# Fitting a minibinder to a mixed hydrophobic and charged site

The site on this TIGR03083 family protein from Micrococcales posed a chemical problem: its helices carried valines and leucines alongside glutamates, aspartates and arginines. A binder had to cover nonpolar surface without leaving nearby charges deprived of both water and partners.

Target sequence: MRRAAEAVWQAVHSERRRLAADLSDLRDEQWRFPSLCRGWDVHDVLAHLVDTARTGRFAFVRDLLAARMDFDRANENGIAREKRQDPQDTINAFGEAANLTRTPPANLTTRLVEAIVHGEDIRRPLDIAGSYPEPAVVQALT

Starting 84-residue minibinder: MAEIKRYRPAGDAMILRHSGAPRRVRIELEIYTEGDKPKVILKDEDGSVDTYDAEIYKAGDKEFVIFADKDGDRYLALIEEIED

Backbone model:
Amino acid sequence: MRRAAEAVWQAVHSERRRLAADLSDLRDEQWRFPSLCRGWDVHDVLAHLVDTARTGRFAFVRDLLAARMDFDRANENGIAREKRQDPQDTINAFGEAANLTRTPPANLTTRLVEAIVHGEDIRRPLDIAGSYPEPAVVQALT
Amino acid sequence: MAEIKRYRPAGDAMILRHSGAPRRVRIELEIYTEGDKPKVILKDEDGSVDTYDAEIYKAGDKEFVIFADKDGDRYLALIEEIED
């Protein structure tokens, strides 16, 4: 395994765990707060992150084909698959997926970008401070 | 009395489209704070100029900005403070 890829996955896994911890004690109404992702509440964004963590190359292509090459539909389908009735179950699913190394056919650093941006999509409306280590940010943006 | 700090991009930006995988893009950004409020000026290739609210973050010795454009696309870029 290349050293760069290992570093990226370590950063992604660490960020997933941090986000899961940040969300461990939310009130029910907070899960319905609008996120910074237009059209998605906080719970929807978390479900999206579970879906992307669990979606590898083959599954990504299969799911996009099933959505008739509509990226928005593929994302909504993925959210519907992963969003549990009880948000605690969605957090548990995210925790179970946190160490996965599945990725669409895209540059690996996009996993870090997704983790940072969607982390802030959740944290900002909840007034939770994000903490992003310099090596991870540099890895994502160079 | 609001202080203005200015920043420049320290590399290409990453765009996370609402429904797509992030990708690297070249865009013209001017980043500044007016008081405590970060702002980004985005200049499109067709010459249109838009200003957006933004957030600036520290990561060790680095700073980066996140903002969303009018379409909801998210941008992420390393930045450096302009000292002068």
């Amino acid at each position: 395994m290349r050293r760069a890829a290992e570093a990226v996955w370590q950063a992604v896994h660490s960020e997933r765990r941090r986000l899961a911890a940040d969300l461990s004690d939310l009130r029910d109404e907070q899960w319905r707060f609008p996120s910074l992702c237009r059209g998605w509440d906080v719970h929807d964004v978390l479900a999206h992150l579970v879906d992307t963590a669990r979606t590898g190359r083959f599954a990504f292509v299969r799911d996009l084909l099933a959505a008739r090459m509509d990226f928005d539909r593929a994302n909504e389908n993925g959210i519907a698959r992963e969003k549990r009735q009880d948000p605690q179950d969605t957090i548990n699913a995210f925790g179970e997926a946190a160490n996965l190394t599945r990725t669409p056919p895209a540059n690996l650093t996009t996993r870090l970008v997704e983790a940072i941006v969607h982390g802030e999509d959740i944290r900002r409306p909840l007034d939770i401070a994000g903490s992003y280590p310099e090596p991870a940010v540099v890895q994502a943006l160079t | 009395m609001a202080e203005i700090k200015r920043y420049r991009p320290a590399g290409d930006a990453m765009i996370l489209r609402h429904s797509g995988a992030p990708r690297r893009v070249r865009i013209e950004l001017e980043i500044y704070t007016e008081g405590d409020k970060p702002k980004v000026i985005l200049k499109d290739e067709d010459g249109s100029v838009d200003t957006y609210d933004a957030e600036i973050y520290k990561a060790g010795d680095k700073e980066f900005v996140i903002f969303a454009d009018k379409d909801g696309d998210r941008y992420l870029a390393l930045i450096e403070e302009i000292e002068d």

All structures and effects on binding were computed predictions, presumably reasonable but never measured. Below, target residues are labelled as such, and all others belong to the binder.

## p.Ile66Val

This replacement was predicted to weaken binding, so the starting sequence remained the working design. Ile66, on strand 8, had rested against target Glu120. Valine, one carbon smaller, made no lasting contact, suggesting that it fell short of the surface.

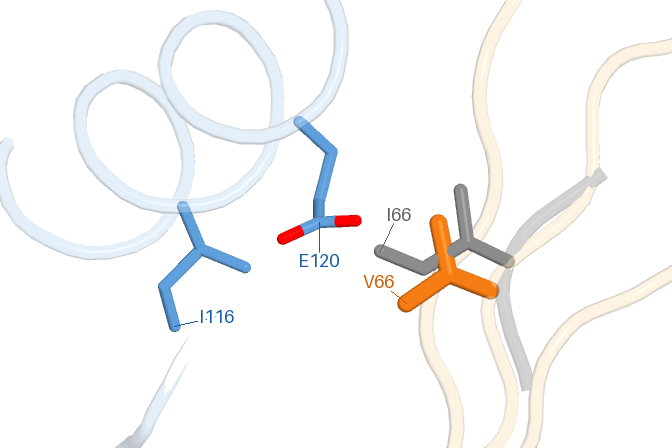
The p.Ile66Val site, with the old side chain gray, the new one orange, and target Ile116 and Glu120 blue. Throughout, dashed lines are the polar contacts of just the one model drawn; the text follows the consensus of the predictions, so the two can differ.

## p.Leu78Phe

Predicted binding was much stronger, and this became the working design. On strand 9, leucine had touched only target Leu141, whereas phenylalanine also reached target Val137 and Val138. The larger ring probably covered this hydrophobic patch more fully, although contacts also changed elsewhere.

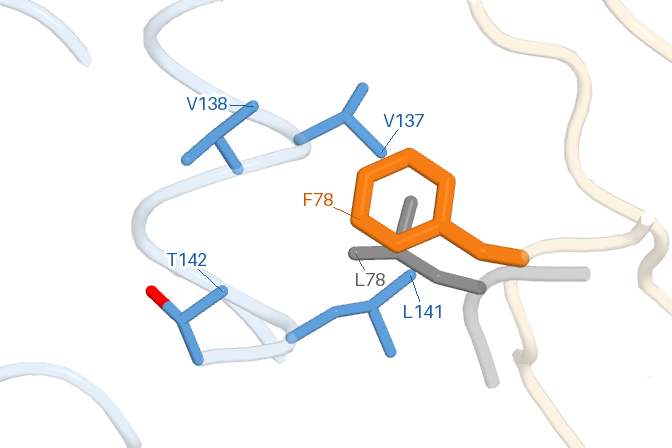
The p.Leu78Phe site with target Val137, Val138 and Leu141.

## p.His18Leu + p.Arg24Tyr + p.Phe64Leu + p.Arg74His

These replacements were predicted to be strongly deleterious and were discarded. No reliable binding arrangement emerged. Previously, His18 and Arg24 had made hydrogen bonds, Phe64 had touched target Tyr132 and Val137, and Arg74 had formed a salt bridge with target Asp121. Losing any of these could have mattered.

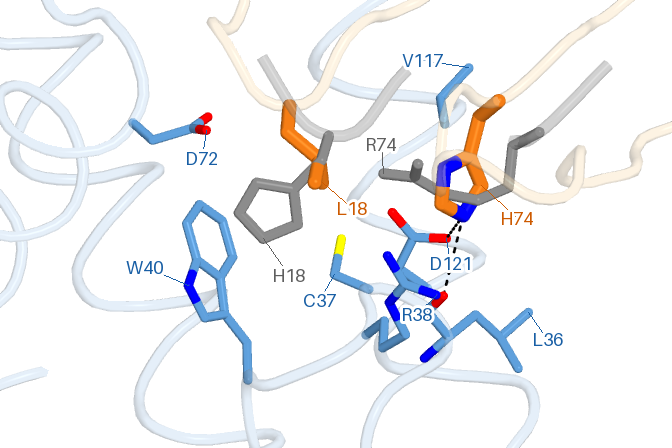
The p.His18Leu + p.Arg74His sites with target Trp40, Asp72 and Asp121.

## p.Arg24Leu + p.Ala59His + p.Gly60Tyr + p.Phe78Arg

This combination was predicted to destabilize the complex greatly and was dropped. The binder shifted, Leu24 lacked arginine's hydrogen bonds to the target backbone, and Arg78 only grazed target Thr142. A charge plausibly suited the hydrophobic patch poorly, though its effect was not isolated.

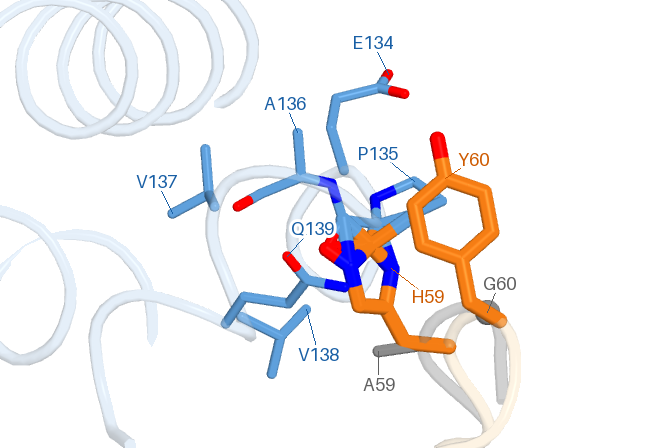
The p.Ala59His + p.Gly60Tyr sites near target Glu134 and Val138, with the old binder laid onto the new pose.

## p.Met14Ile + p.Leu16Lys + p.Ile66Tyr + p.Phe78Ile

Predicted binding was weaker, leaving the working design unchanged. Lys16 gained a salt bridge with target Glu114, and Tyr66 a hydrogen bond to target Asp121. However, position 14 lost target Val113 and position 78 lost target Val138. The polar gains may not have repaid the lost packing.

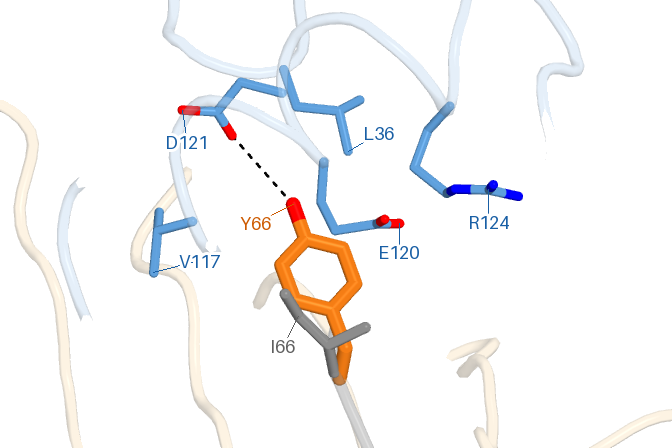
The p.Ile66Tyr site with target Leu36, Glu120 and Asp121.

## p.Pro22Ala + p.Asp71Tyr + p.Gly72Asp + p.Arg74Lys

Together these were predicted to stabilize the complex, and all were carried forward. Ala22 on strand 3, which has the backbone NH that proline lacks, made a backbone hydrogen bond to target Thr110. On strand 9, binder Asp72 hydrogen-bonded to the backbone of target Arg38, and Lys74 to that of target Leu36, while preserving the salt bridge to target Asp121. Tyr71 remained peripheral. The added bonds may have shared in the gain.

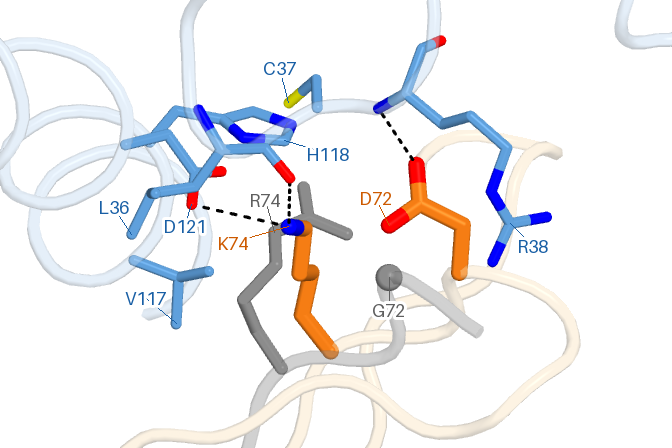
The p.Arg74Lys + p.Gly72Asp sites with target Leu36, Arg38 and Asp121.

## p.Leu16Tyr + p.Arg24Trp + p.Lys74Arg + p.Leu76Ala

This set was predicted to weaken binding sharply and was rejected. The binder could not be placed with confidence. Leu16 had lain against target Glu114 and His118, and Leu76 against target Leu141. Bulky rings may have crowded the interface while alanine left a gap.

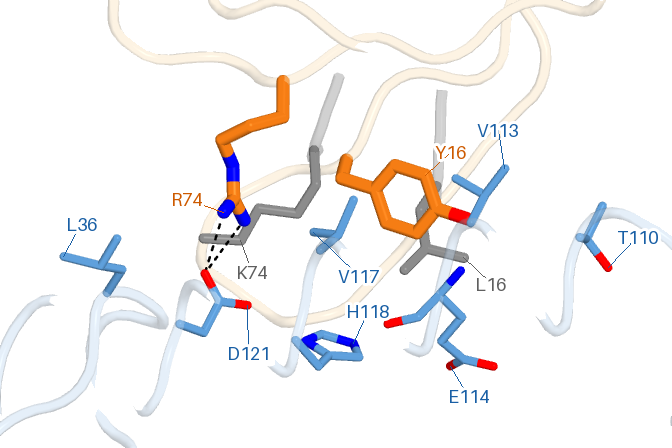
The p.Leu16Tyr + p.Lys74Arg sites with target Glu114, His118 and Asp121.

## p.Met14Leu + p.Tyr57Met + p.Ala59Asn + p.Gly60Asn

Predicted binding was far weaker, and the working design stood. Without a dependable structure, the cause stayed uncertain. Methionine lacked the hydroxyl suited to Tyr57's hydrogen bond with target Glu120, and asparagine introduced polarity where Ala59 had met target Glu134 and Val137.

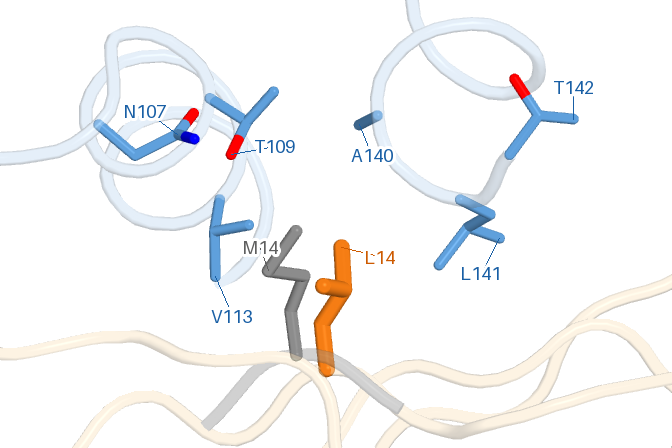
The p.Met14Leu site with target Val113 and Leu141.

## p.Met14Trp + p.Leu16Met + p.Asp61Ser + p.Ala77Leu

These replacements were predicted to be roughly neutral and were not kept. On strand 2, Trp14 spread across target Asn107, Thr109, Thr110 and Val113, and Met16 added target Val117. Meanwhile His18 and Ala22 lost hydrogen bonds, perhaps cancelling the extra packing.

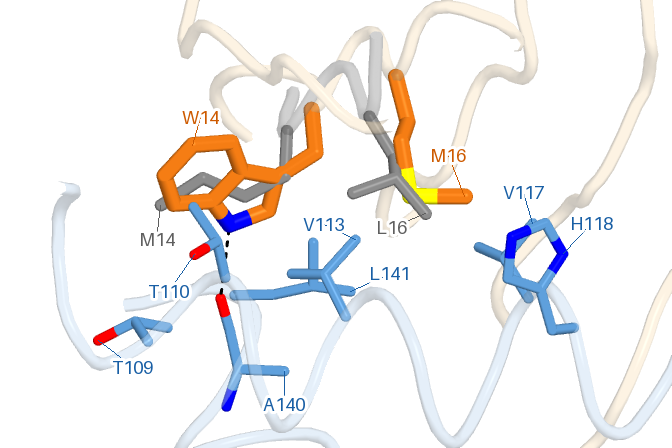
The p.Met14Trp + p.Leu16Met sites with target Thr109, Val113 and Val117.

## p.Lys62Glu

This charge reversal was predicted to be highly deleterious and was discarded. Lys62, on strand 8, had lain against target Glu134. Glutamate brought two negative charges together there, making repulsion the likely cause. Ala59 also lost contact with target Val137.

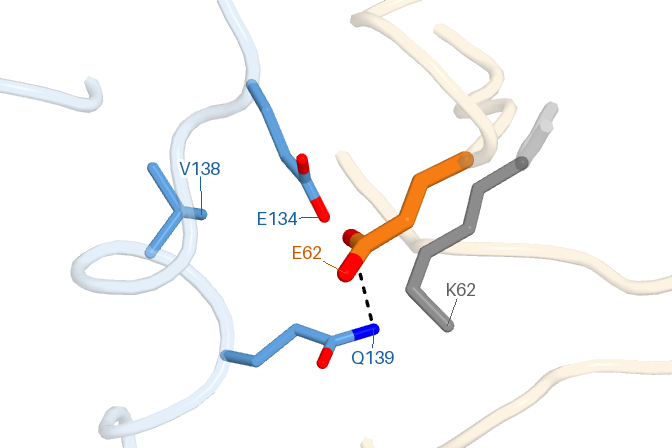
The p.Lys62Glu site with target Glu134 and Val138.

## p.Gly20Pro + p.Ala59Val + p.Tyr71Ile + p.Asp72Glu

The combination was predicted to destabilize the complex and was set aside. Pro20 reached target Phe60, Phe71 and Pro104, and Glu72 gained a salt bridge with target Arg38. Against that, position 59 lost target Val137, and Asp61 sat near the like-charged target Glu134, possibly outweighing the gains.

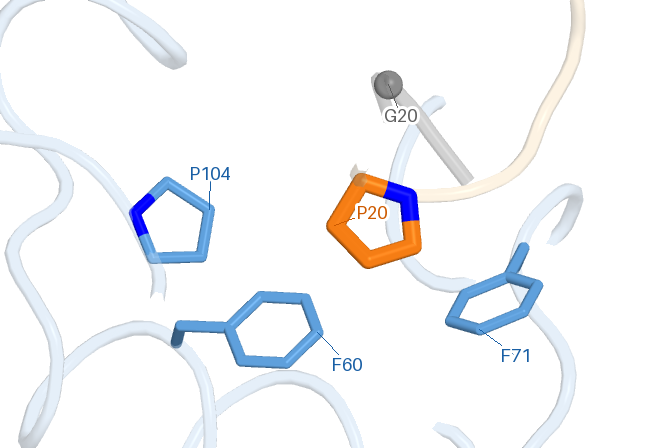
The p.Gly20Pro site with target Phe60, Phe71 and Pro104.

## p.Arg24His + p.Ala59Pro + p.Ile66Lys + p.Phe78Tyr

Predicted binding was much weaker, so none was retained. The contacts did not explain this: Lys66 and Tyr78 kept their predecessors' packing and added polar bonds, while His24 preserved hydrogen bonds to the target backbone. Proline might have distorted strand 7.

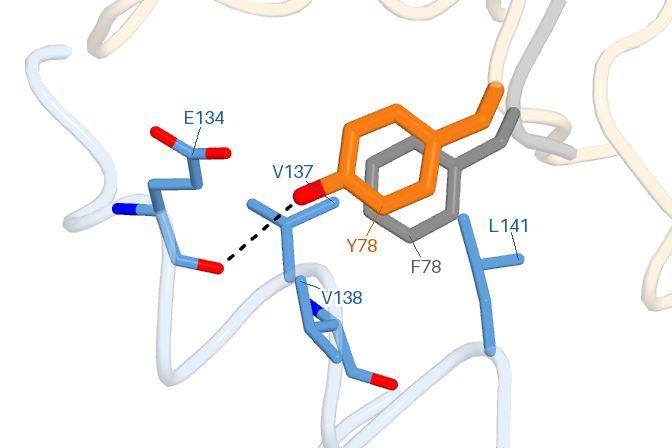
The p.Phe78Tyr site with target Val137, Val138 and Leu141.

## p.Met14Lys + p.Tyr57Phe + p.Phe78Leu + p.Glu83Lys

This set was predicted to strengthen binding and gave the new working design. Lys14 kept methionine's contacts with target Val113 and Leu141, adding hydrogen bonds to target Thr109 and the backbone of target Ala140 and Thr142. Its hydrocarbon stem and charged tip plausibly suited that mixed surface.

Phe57, on strand 7, gave up a hydrogen bond to target Glu120 but added packing against target Tyr132 and Val137. Lys62 gained a salt bridge with target Glu134. Collectively, the gains apparently outweighed the packing lost when position 78 reverted to leucine. Lys83 made no lasting contact.

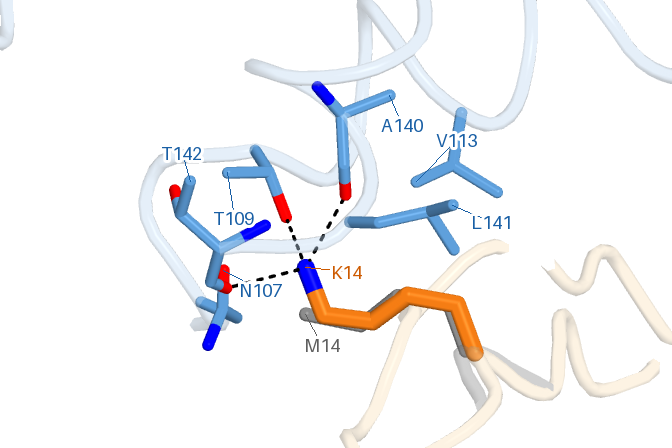
The p.Met14Lys site with target Thr109, Val113, Ala140 and Thr142.

## p.His18Arg + p.Ala21Ile + p.Pro38Ala + p.Glu55Tyr

Predicted binding was essentially unchanged, and the working design stayed. Loop residue Arg18 turned a hydrogen bond with target Asp72 into a salt bridge, and Ile21 reached target Phe60, Pro104 and Ala106. Tyr55 forfeited the salt bridge to target Arg124, which may have balanced these gains.

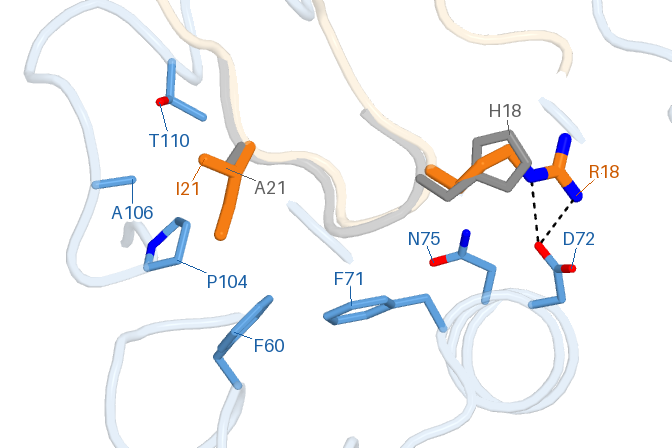
The p.His18Arg + p.Ala21Ile sites with target Phe60, Asp72 and Pro104.

## p.Ser19Val + p.Glu55Tyr + p.Ala59Tyr + p.Phe64Gln

These replacements were predicted to destabilize the complex severely and were dropped. Tyr55 again lacked the salt bridge, Tyr59 added contact with target Pro133, and Gln64 on strand 8 lost target Leu141. A polar amide probably served that nonpolar surface less well than phenylalanine, though the effects could not be separated.

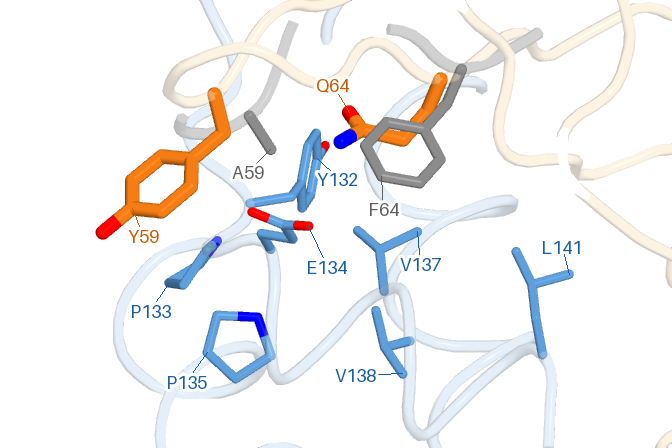
The p.Ala59Tyr + p.Phe64Gln sites with target Pro133, Val137 and Leu141.

## p.His18Tyr + p.Ala59His + p.Gly60Asn + p.Lys74Trp

The set was predicted to be strongly deleterious and was not adopted. No trustworthy placement emerged. Tryptophan could not reproduce Lys74's salt bridge with target Asp121, and tyrosine may have disrupted His18's hydrogen bond to target Asp72.

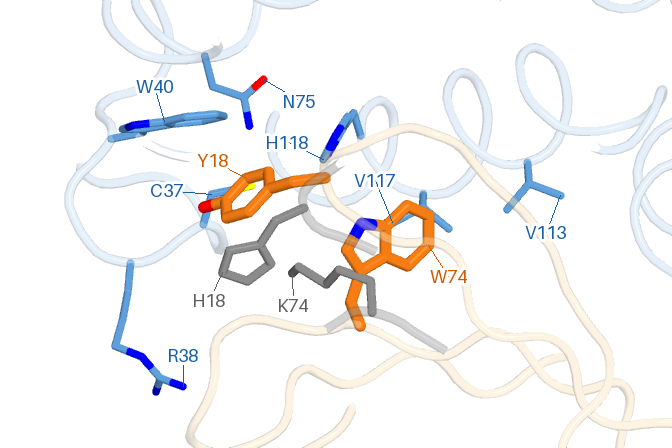
The p.His18Tyr + p.Lys74Trp sites near target Trp40, Asn75 and Val117, with the variant laid onto the earlier pose.

## p.Gly20Leu + p.Lys62Tyr + p.Phe64Val + p.Ala77Phe

Predicted binding was weaker, and the design was not kept. Leu20 reached target Phe60 and Pro104, but Tyr62 lost the salt bridge with target Glu134, and Val64 no longer reached target Leu141. The new packing seemingly failed to compensate.

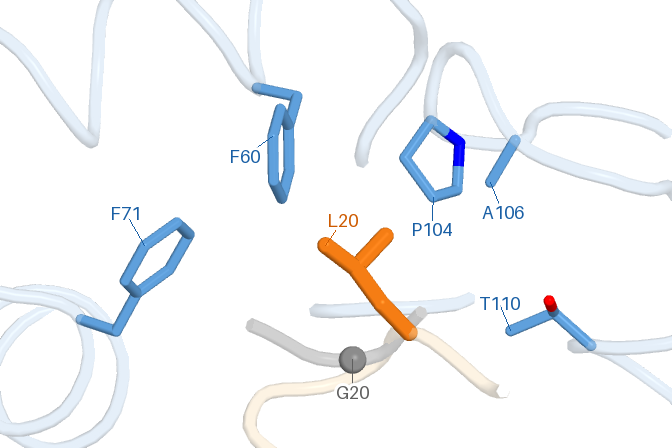
The p.Gly20Leu site with target Phe60 and Pro104.

## What the predictions favored

The best design carried p.Met14Lys + p.Pro22Ala + p.Tyr57Phe + p.Asp71Tyr + p.Gly72Asp + p.Arg74Lys + p.Glu83Lys. Its predicted binding was much stronger than the starting design's, with a confidently modelled interface.

Final sequence: MAEIKRYRPAGDAKILRHSGAARRVRIELEIYTEGDKPKVILKDEDGSVDTYDAEIFKAGDKEFVIFADKYDDKYLALIEEIKD

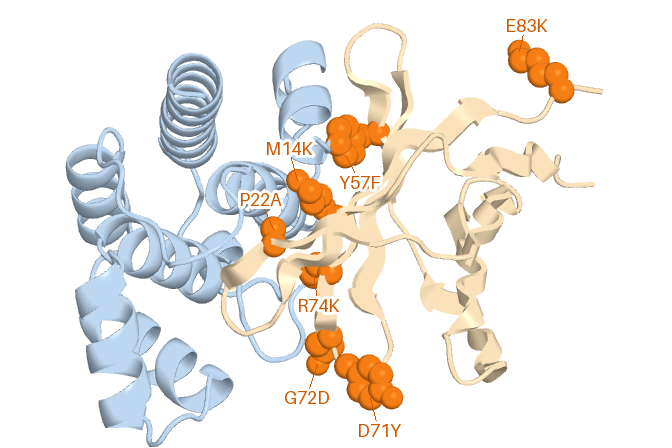
The final complex, with the target pale blue, the binder pale orange and side chains differing from the start as orange spheres.

The predictions favored hydrophobic side chains at binder positions 16, 57, 64, 66 and 76, covering the helical surface around target Val117, Val137 and Leu141. Phenylalanine at 78 was beneficial alone, although the best design did without it.

Around this core, they favored complementary charges: Lys62 for target Glu134, Lys74 for target Asp121, Glu55 for target Arg124, and binder Asp72 for target Arg38. Lys14, His18 and the Ala22 backbone supplied hydrogen bonds. Most of these preferences were inferred from combined replacements.

The clearest things to avoid were an acid at 62 and shortening Ile66 to valine. Every design replacing Ala59, Phe64 or Arg24 also had weaker predicted binding, though always alongside other replacements.